# Changing a nanobody against Bud emergence protein 1

The target is Bud emergence protein 1 from Saccharomycetales.

Target sequence, possibly a single domain: GPLGSLYAIVLYDFKAEKADELTTYVGENLFICAHHNCEWFIAKPIGRLGGPGLVPVGFVSIIDIATGYATGNDVIEDIKSVNLPTVQEWKSNIARYKASNISLGSVE

Starting nanobody, numbered sequentially rather than by an antibody scheme: DVQLQESGGGLVQAGGSLRLSCAASGSTSRIYRVGWWRQAPGKEREFVARITTAGDTRLADSVKGRFTISIDSAENTLALQMNRLKPEDTAVYYCFARGPSKYWGQGTQVTVSS

In silico complex, binder last:
């Protein structure tokens, strides 16, 4: 089935130290794809190329798309509300999706 | 704000072991990286080890295989296990935490005698 996701705005500049981290800047919008122990998000920037990559959960605010305002919830509450996958679940679903598409795309 | 308190420093003979601890208090929810730096007399402060809340660890080449870093997030404590200590490890060891700001402890003296 479809994976849950969240929408966030960056509150603090975060500079990546490793290739799997995403450098982000205050005011940017992010698509949140997964979490690691409710402490890091896998995120993609909206409006520029980059990601996916890890961003600390405390550096972003989750936005309610319907209102345009911050949810105001505990991060665990927001994760549960959309059934946001763990990094391991997210990677597993991507691998199954790619395998399915590779079979179709590899017909030639 | 975040307050850091080190403990466990002292005098030890070469070849011995020490375990340093750092307790964090205050507004720790945005801390994503914690670690240890050290400074010997007359030298610049140098990196020793760090661990992120994702569990990713990194140690300086000079301490790999001898030092182990760990965190107990339930108790808000950071530990550095130092084995096979050498006189060259003598320094003041500082606990370090990173979030939107940088936080340092006051340091704990480790002295390794030959």
């Amino acid at each position: 089935g479809p994976l849950g996701s969240l929408y966030a705005i960056v509150l603090y500049d975060f500079k990546a130290e490793k290739a799997d981290e995403l450098t982000t800047y205050v005011g940017e919008n992010l698509f949140i794809c997964a979490h690691h122990n409710c402490e890091w998000f896998i995120a993609k920037p909206i409006g520029r190329l980059g990601g996916p990559g890890l961003v600390p959960v405390g550096f972003v605010s989750i936005i309610d798309i319907a209102t345009g305002y911050a949810t105001g919830n505990d991060v665990i509450e927001d994760i549960k509300s959309v059934n946001l996958p763990t990094v391991q679940e997210w990677k597993s679903n991507i691998a199954r999706y790619k395998a399915s598409n590779i079979s179709l795309g590899s017909v030639e | 704000d975040v307050q850091l308190q080190e403990s466990g420093g002292g005098l030890v003979q070469a070849g011995g072991s020490l375990r340093l601890s750092c307790a964090a208090s205050g507004s720790t929810s945005r801390i994503y990286r914690v670690g240890w730096w050290r400074q010997a007399p007359g030298k610049e402060r140098e990196f020793v080890a760090r661990i992120t809340t994702a569990g990713d660890t990194r140690l300086a080449d000079s301490v790999k295989g001898r030092f182990t870093i760990s965190i107990d997030s339930a108790e808000n404590t950071l530990a550095l296990q130092m084995n096979r200590l050498k006189p060259e490890d003598t320094a003041v060891y500082y606990c370090f935490a990173r979030g939107p700001s940088k936080y340092w402890g006051q340091g704990t003296q480790v002295t390794v005698s030959s």

All structures and outcomes here were computed, not measured, and each effect comes from comparing predicted interfaces.

## Tyrosine 32 to tryptophan, threonine 53 to serine, glycine 99 to serine

Per the model, these three binder changes probably impaired recognition severely relative to the template, the best design so far (here, the starting nanobody). Tyr32 in CDR1 had packed against target Phe14, Trp40, Pro56 and Phe59. Thr53 in CDR2 had leaned on target Glu39 and hydrogen-bonded to Trp40, while Gly99 in CDR3 grazed Phe59. The new design had no reliable pose, so whether the bulkier tryptophan or either serine was responsible remained unknown.

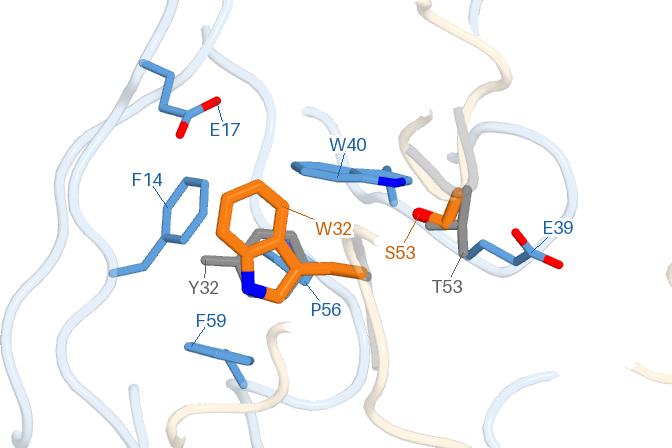
Tyrosine 32 to tryptophan and threonine 53 to serine, overlaid on the template's pose near target Phe14, Trp40 and Phe59, with old side chains gray, new ones orange and target residues blue. Only one of the repeated predictions is pictured each time, with dashes for its possible hydrogen bonds; some don't hold up in repeat predictions, and the text doesn't count them.

## Arginine 33 to asparagine, glycine 99 to serine

This pair was likely very detrimental to binding. Binder Arg33 in CDR1 had packed against target Glu17 and formed a salt bridge with it, which short, neutral asparagine cannot do. Serine also added a side chain close to target Phe59. Either could explain why the model found no convincing arrangement.

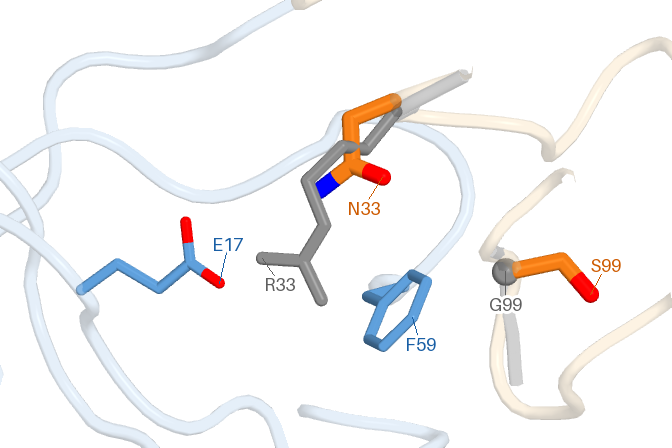
Arginine 33 to asparagine and glycine 99 to serine, overlaid on the template's pose by target Glu17 and Phe59.

## Arginine 30 to glycine, tyrosine 32 to arginine, threonine 53 to aspartate

The prediction for this design was reduced affinity, with an uncertain pose. Binder Arg30 in CDR1 had rested against target Tyr12 and Gly58, hydrogen-bonding to the latter's backbone, and glycine has no side chain to offer there. The other changes put a positive charge at a hydrophobic patch and a negative one beside target Glu39, both plausibly unfavorable.

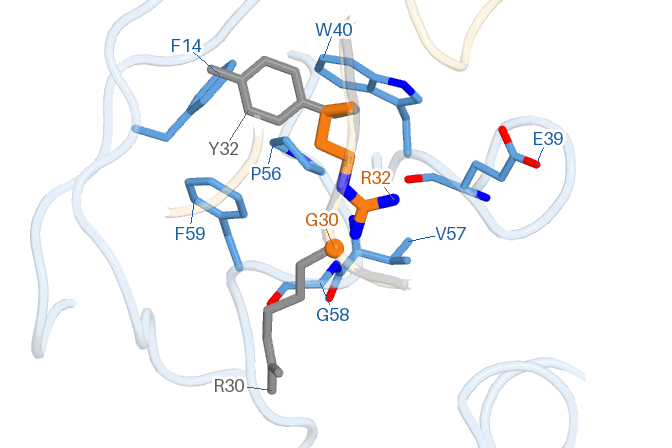
Arginine 30 to glycine and tyrosine 32 to arginine, overlaid on the template's pose near target Trp40, Gly58 and Phe59.

## Arginine 58 to aspartate, serine 101 to threonine

This design was a keeper, predicted to bind better. Binder Arg58 in CDR2 had made no lasting contact, whereas Asp58 formed a salt bridge with target Lys18. Position 101 in CDR3 had no stable contact before or after. Elsewhere, binder Arg33 gained a salt bridge to target Glu21, Thr52 packed against target Trp40, and Ala54 against target His36.

Reversing the charge near a lysine was the likeliest source of the gain, although it was not tested alone. Both changes entered the template.

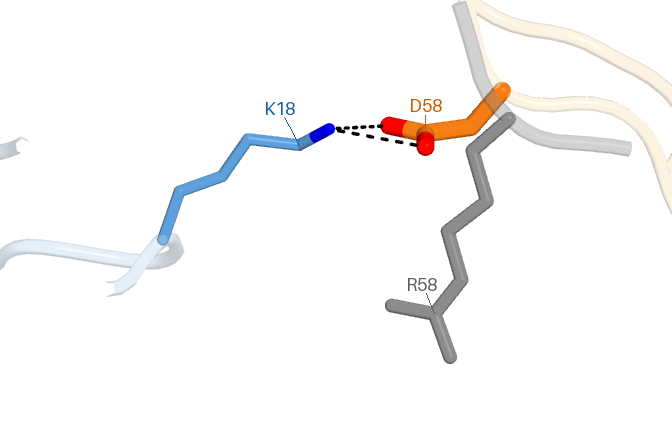
Arginine 58 to aspartate, beside target Lys18.

## Arginine 33 to leucine, aspartate 58 to glutamine, arginine 98 to leucine

This design was expected to bind far less tightly than the new template, and it could not be placed with confidence. Leucine could not replace binder Arg33's salt bridges to target Glu17 and Glu21, nor glutamine the bridge from Asp58 to target Lys18. Arg98 in CDR3 had no persistent contact to lose. Removing charge pairing from both loops probably cost the most.

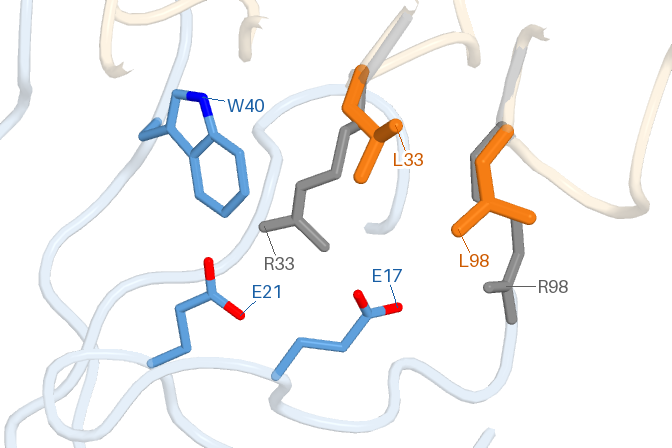
Arginine 33 to leucine and arginine 98 to leucine, overlaid on the template's pose near target Glu17, Glu21 and Trp40.

## Arginine 33 to tyrosine, alanine 54 to aspartate

With these two changes, predicted affinity fell sharply and no dependable pose emerged. Tyrosine removed the positive charge facing target Glu17 and Glu21. Binder Ala54 in CDR2 had packed against target His36 and Trp40, with a backbone hydrogen bond to His36. An aspartate there may have been poorly suited to those rings and to the acidic residues nearby.

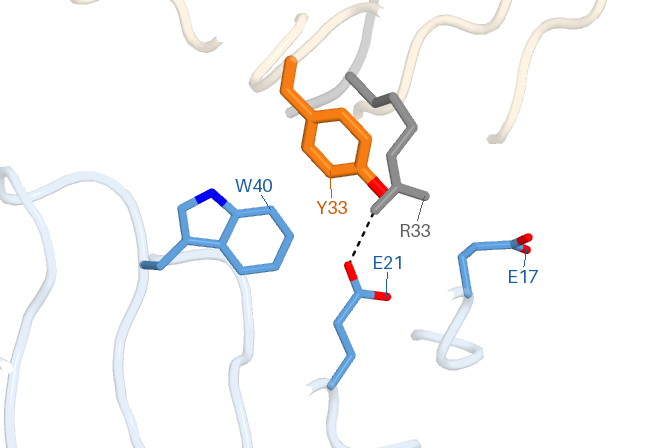
Arginine 33 to tyrosine, with target Glu17, Glu21 and Trp40.

## Arginine 33 to leucine, aspartate 56 to asparagine, threonine 57 to glutamate

The model suggested that this combination badly weakened recognition. Besides losing Arg33 again, the binder gave up the charge on Asp56 in CDR2, another salt-bridge partner of target Lys18. Thr57 had only brushed that lysine. A glutamate there might have supplied a substitute charge, but it evidently did not rescue the design, whose position remained unresolved.

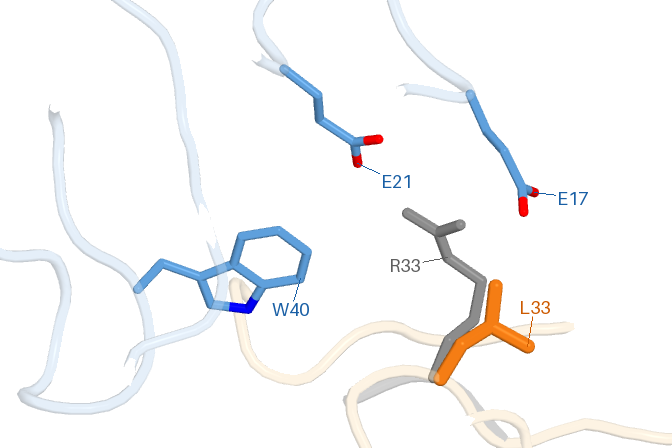
Arginine 33 to leucine, overlaid on the template's pose near target Glu17, Glu21 and Trp40.

## Tyrosine 32 to glutamate, alanine 54 to phenylalanine, arginine 98 to tyrosine

These changes were likely to be highly damaging to binding, and they yielded no trustworthy complex. Glutamate replaced the binder ring that covered target Phe14, Trp40, Pro56 and Phe59, and burying a carboxylate among such residues is usually costly. Phenylalanine added bulk by target His36 and Trp40, while tyrosine removed a positive charge from CDR3. Their separate effects could not be distinguished.

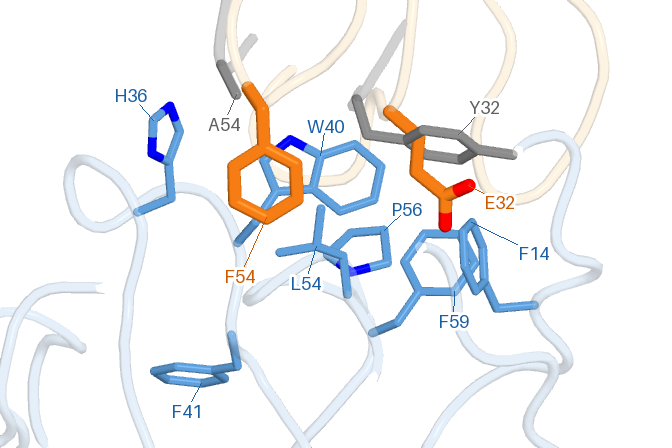
Tyrosine 32 to glutamate and alanine 54 to phenylalanine, overlaid on the template's pose near target Phe14, His36, Trp40 and Phe59.

## Arginine 30 to glycine, arginine 33 to phenylalanine, arginine 50 to threonine

The computed effect was a large loss of affinity, with no credible pose. Binder Arg50 in CDR2 had shared target Glu17 with Arg33, so this design stripped that glutamate of its salt-bridge partners. It also removed the Arg30 side chain from target Tyr12 and Gly58. Amide, aliphatic and aromatic replacements at position 33 had now all accompanied steep declines, suggesting that its charge mattered.

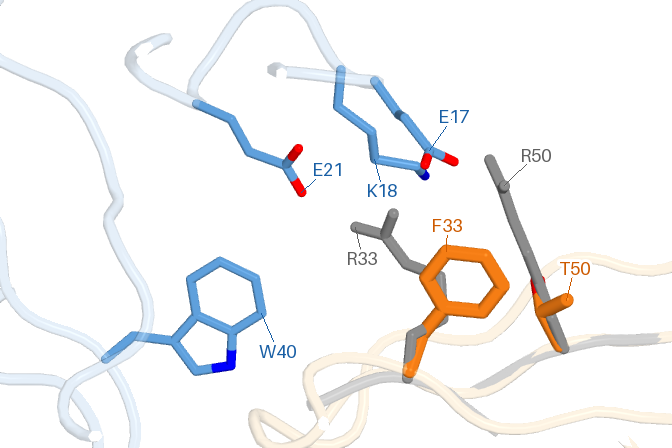
Arginine 33 to phenylalanine and arginine 50 to threonine, overlaid on the template's pose near target Glu17, Lys18 and Glu21.

## Valine 34 to leucine, threonine 57 to alanine, arginine 98 to lysine

This design earned its place, with better predicted binding. Binder Lys98 formed a salt bridge with target Glu17 that Arg98 had not made. Position 34 in CDR1 had no regular target contact as either residue, and Ala57 gave up the threonine's faint touch on target Lys18.

Lysine keeps the positive charge on a slimmer tip, which may have fitted more easily beside the arginines already around Glu17. That was the most visible explanation, though the other changes may have contributed. All three were carried forward.

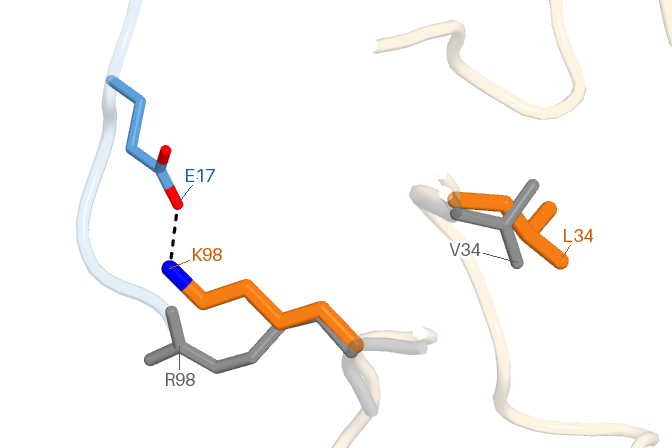
Arginine 98 to lysine and valine 34 to leucine, with target Glu17.

## Tyrosine 32 to asparagine, glycine 99 to serine

Against the updated template, this design was expected to bind much more weakly, and its placement was unreliable. Small, polar asparagine probably could not cover the hydrophobic target patch as binder Tyr32 had. Serine at 99, beside target Phe59, again appeared in a poor design, but never alone, so its own cost stayed uncertain.

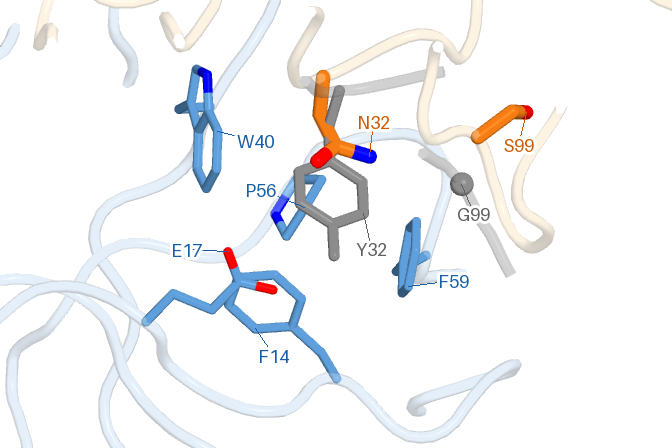
Tyrosine 32 to asparagine and glycine 99 to serine, near target Phe14, Trp40, Pro56 and Phe59.

## Threonine 53 to isoleucine, aspartate 58 to valine

Once these changes were made, modelled affinity dropped steeply and the pose became doubtful. Isoleucine keeps threonine's branched shape but lacks the hydroxyl that may have provided the hydrogen bond to target Trp40. The earlier serine design had kept a hydroxyl and also fared badly, so that group offered no guarantee. Valine, meanwhile, could not form binder Asp58's salt bridge with target Lys18.

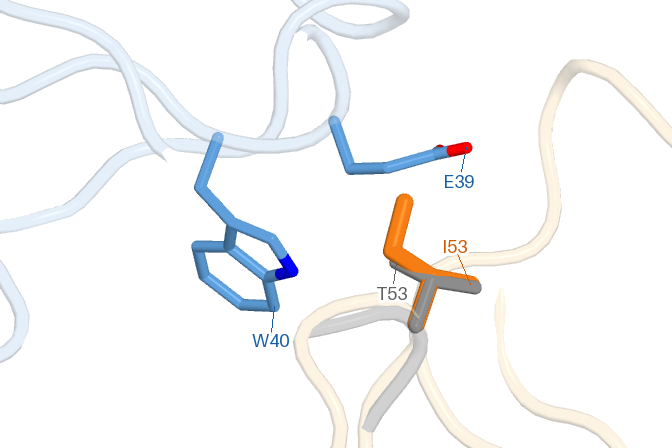
Threonine 53 to isoleucine, overlaid on the template's pose by target Glu39 and Trp40.

## Tyrosine 32 to isoleucine, alanine 54 to leucine, aspartate 58 to tyrosine

According to the model, these changes probably harmed recognition greatly, leaving no well-defined complex. Isoleucine kept binder position 32 hydrophobic but lacked the flat ring that had lain against the target's aromatic residues. Leucine enlarged the side chain next to target His36 and Trp40, and tyrosine removed a charge paired with target Lys18. Any of these could have contributed.

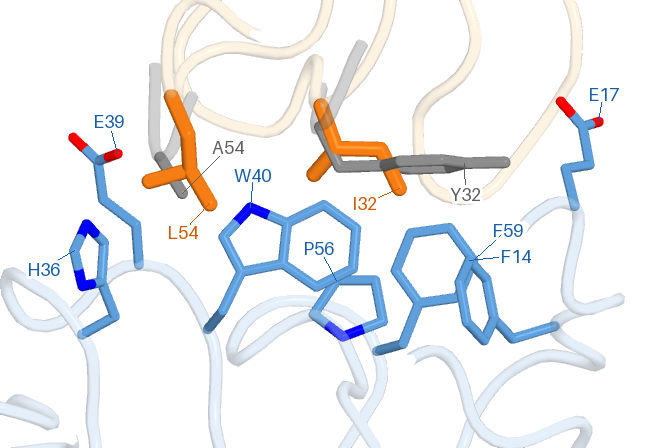
Tyrosine 32 to isoleucine and alanine 54 to leucine, near target Phe14, His36, Trp40 and Phe59.

## Aspartate 56 to leucine, glycine 99 to arginine

This pair was likely a major setback for binding. Leucine removed binder Asp56's salt bridge to target Lys18, and arginine put a long, charged side chain where glycine had just reached target Phe59. With no firm pose to inspect, the lost charge and possible strain in CDR3 both remained plausible causes.

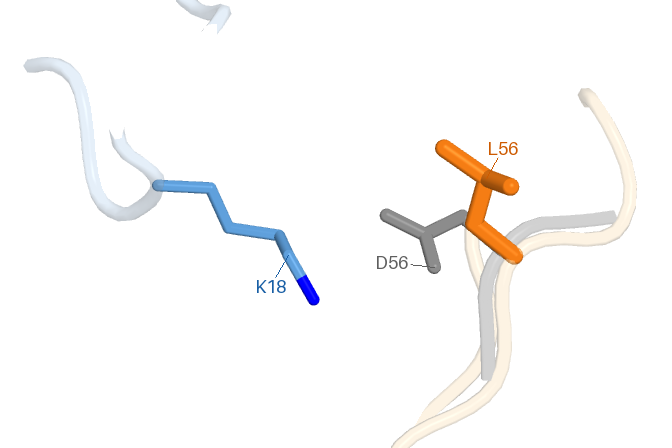
Aspartate 56 to leucine, overlaid on the template's pose beside target Lys18.

## Alanine 54 to tyrosine, aspartate 56 to glycine, glycine 99 to lysine

The model marked this design as affinity-reducing. Binder Tyr54 packed against target Lys18, Glu21, His36, Trp40 and Leu54 and hydrogen-bonded to Glu21, but lost the backbone bond to His36. Gly56 gave up the salt bridge to Lys18, and Lys99 only skimmed target Phe59. Elsewhere, binder Arg30 lost its packing on target Tyr12 and its hydrogen bond to Gly58, and Thr53 no longer leaned on target Glu39.

Position 54 could therefore hold a large residue, but its new contacts apparently did not repay the losses.

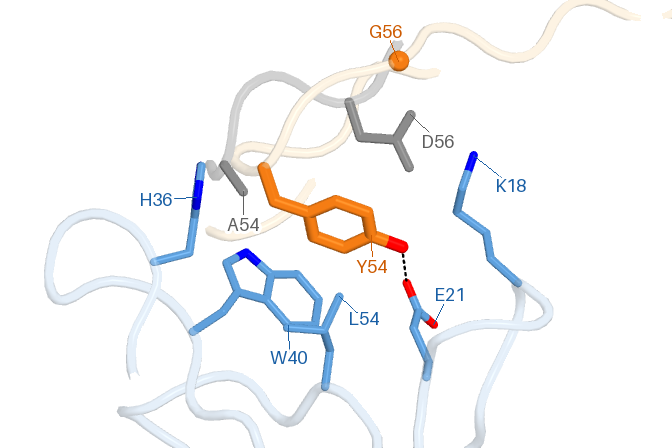
Alanine 54 to tyrosine and aspartate 56 to glycine, with target Lys18, Glu21, His36, Trp40 and Leu54.

## Threonine 52 to aspartate, alanine 54 to lysine

This design was retained, as it was predicted to bind better. Binder Lys54 kept the backbone hydrogen bond to target His36 and the packing against His36 and Trp40, while adding packing on target Leu54 and a salt bridge to Glu21. Asp52 in CDR2 lost the threonine's contact with Trp40 and sat near the like-charged Glu21. Binder Arg33 stopped packing against target Glu17 but kept its salt bridges.

Lysine's flexible hydrocarbon stem and charged tip seemed to suit this mixed hydrophobic and acidic site. It plausibly outweighed the aspartate's drawbacks, though neither change was tested alone.

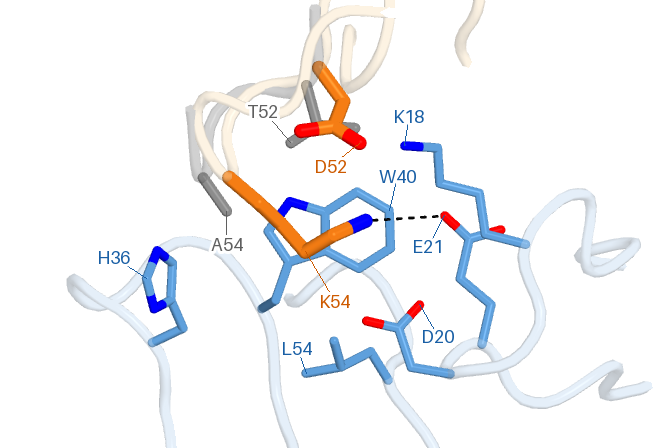
Alanine 54 to lysine and threonine 52 to aspartate, with target Glu21, His36, Trp40 and Leu54.

## The resulting nanobody

That design was the best overall, with a confidently modelled interface and far better predicted binding than the starting nanobody. It carried Leu34, Asp52, Lys54, Ala57, Asp58, Lys98 and Thr101.

Final sequence: DVQLQESGGGLVQAGGSLRLSCAASGSTSRIYRLGWWRQAPGKEREFVARIDTKGDADLADSVKGRFTISIDSAENTLALQMNRLKPEDTAVYYCFAKGPTKYWGQGTQVTVSS

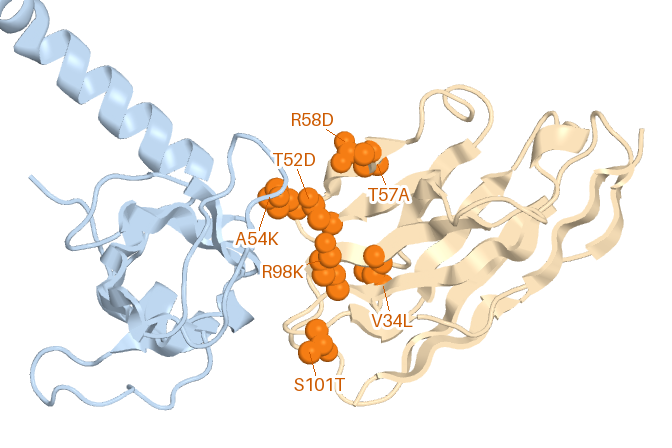
The final complex, with the target pale blue, the binder pale orange and the side chains that differ from the start as orange spheres.

## What this target wants from a binder

The predictions favored matching the target's charges closely. Target Glu17 paired with binder Arg33, Arg50 and Lys98, and target Glu21 with Arg33 and Lys54. Between them in sequence, target Lys18 called for acidic partners, binder Asp56 and Asp58. Every accepted design added a salt bridge in this stretch.

They also favored preserving the packing around the target's aromatic residues. Binder Tyr32 covered target Phe14, Trp40, Pro56 and Phe59, and no design replacing it did well, even with tryptophan. Binder Arg30 engaged target Tyr12 and Gly58, Thr53 hydrogen-bonded to Trp40, and Pro100, which was never varied, lay against Tyr12 and Phe59. At binder position 54, lysine was the only replacement found in an improved design.

Changes to avoid, on these predictions, were neutralizing binder positions 33, 56 or 58 and replacing Tyr32, Thr53 or Gly99, although all were tested only in combination. Like charges remained close between binder Asp52 and target Glu21, binder Arg50 and target Lys18, binder Asp56 and target Asp20, and binder framework Glu75 and target Glu39. These appeared tolerated, and they are not evidence that such pairings help.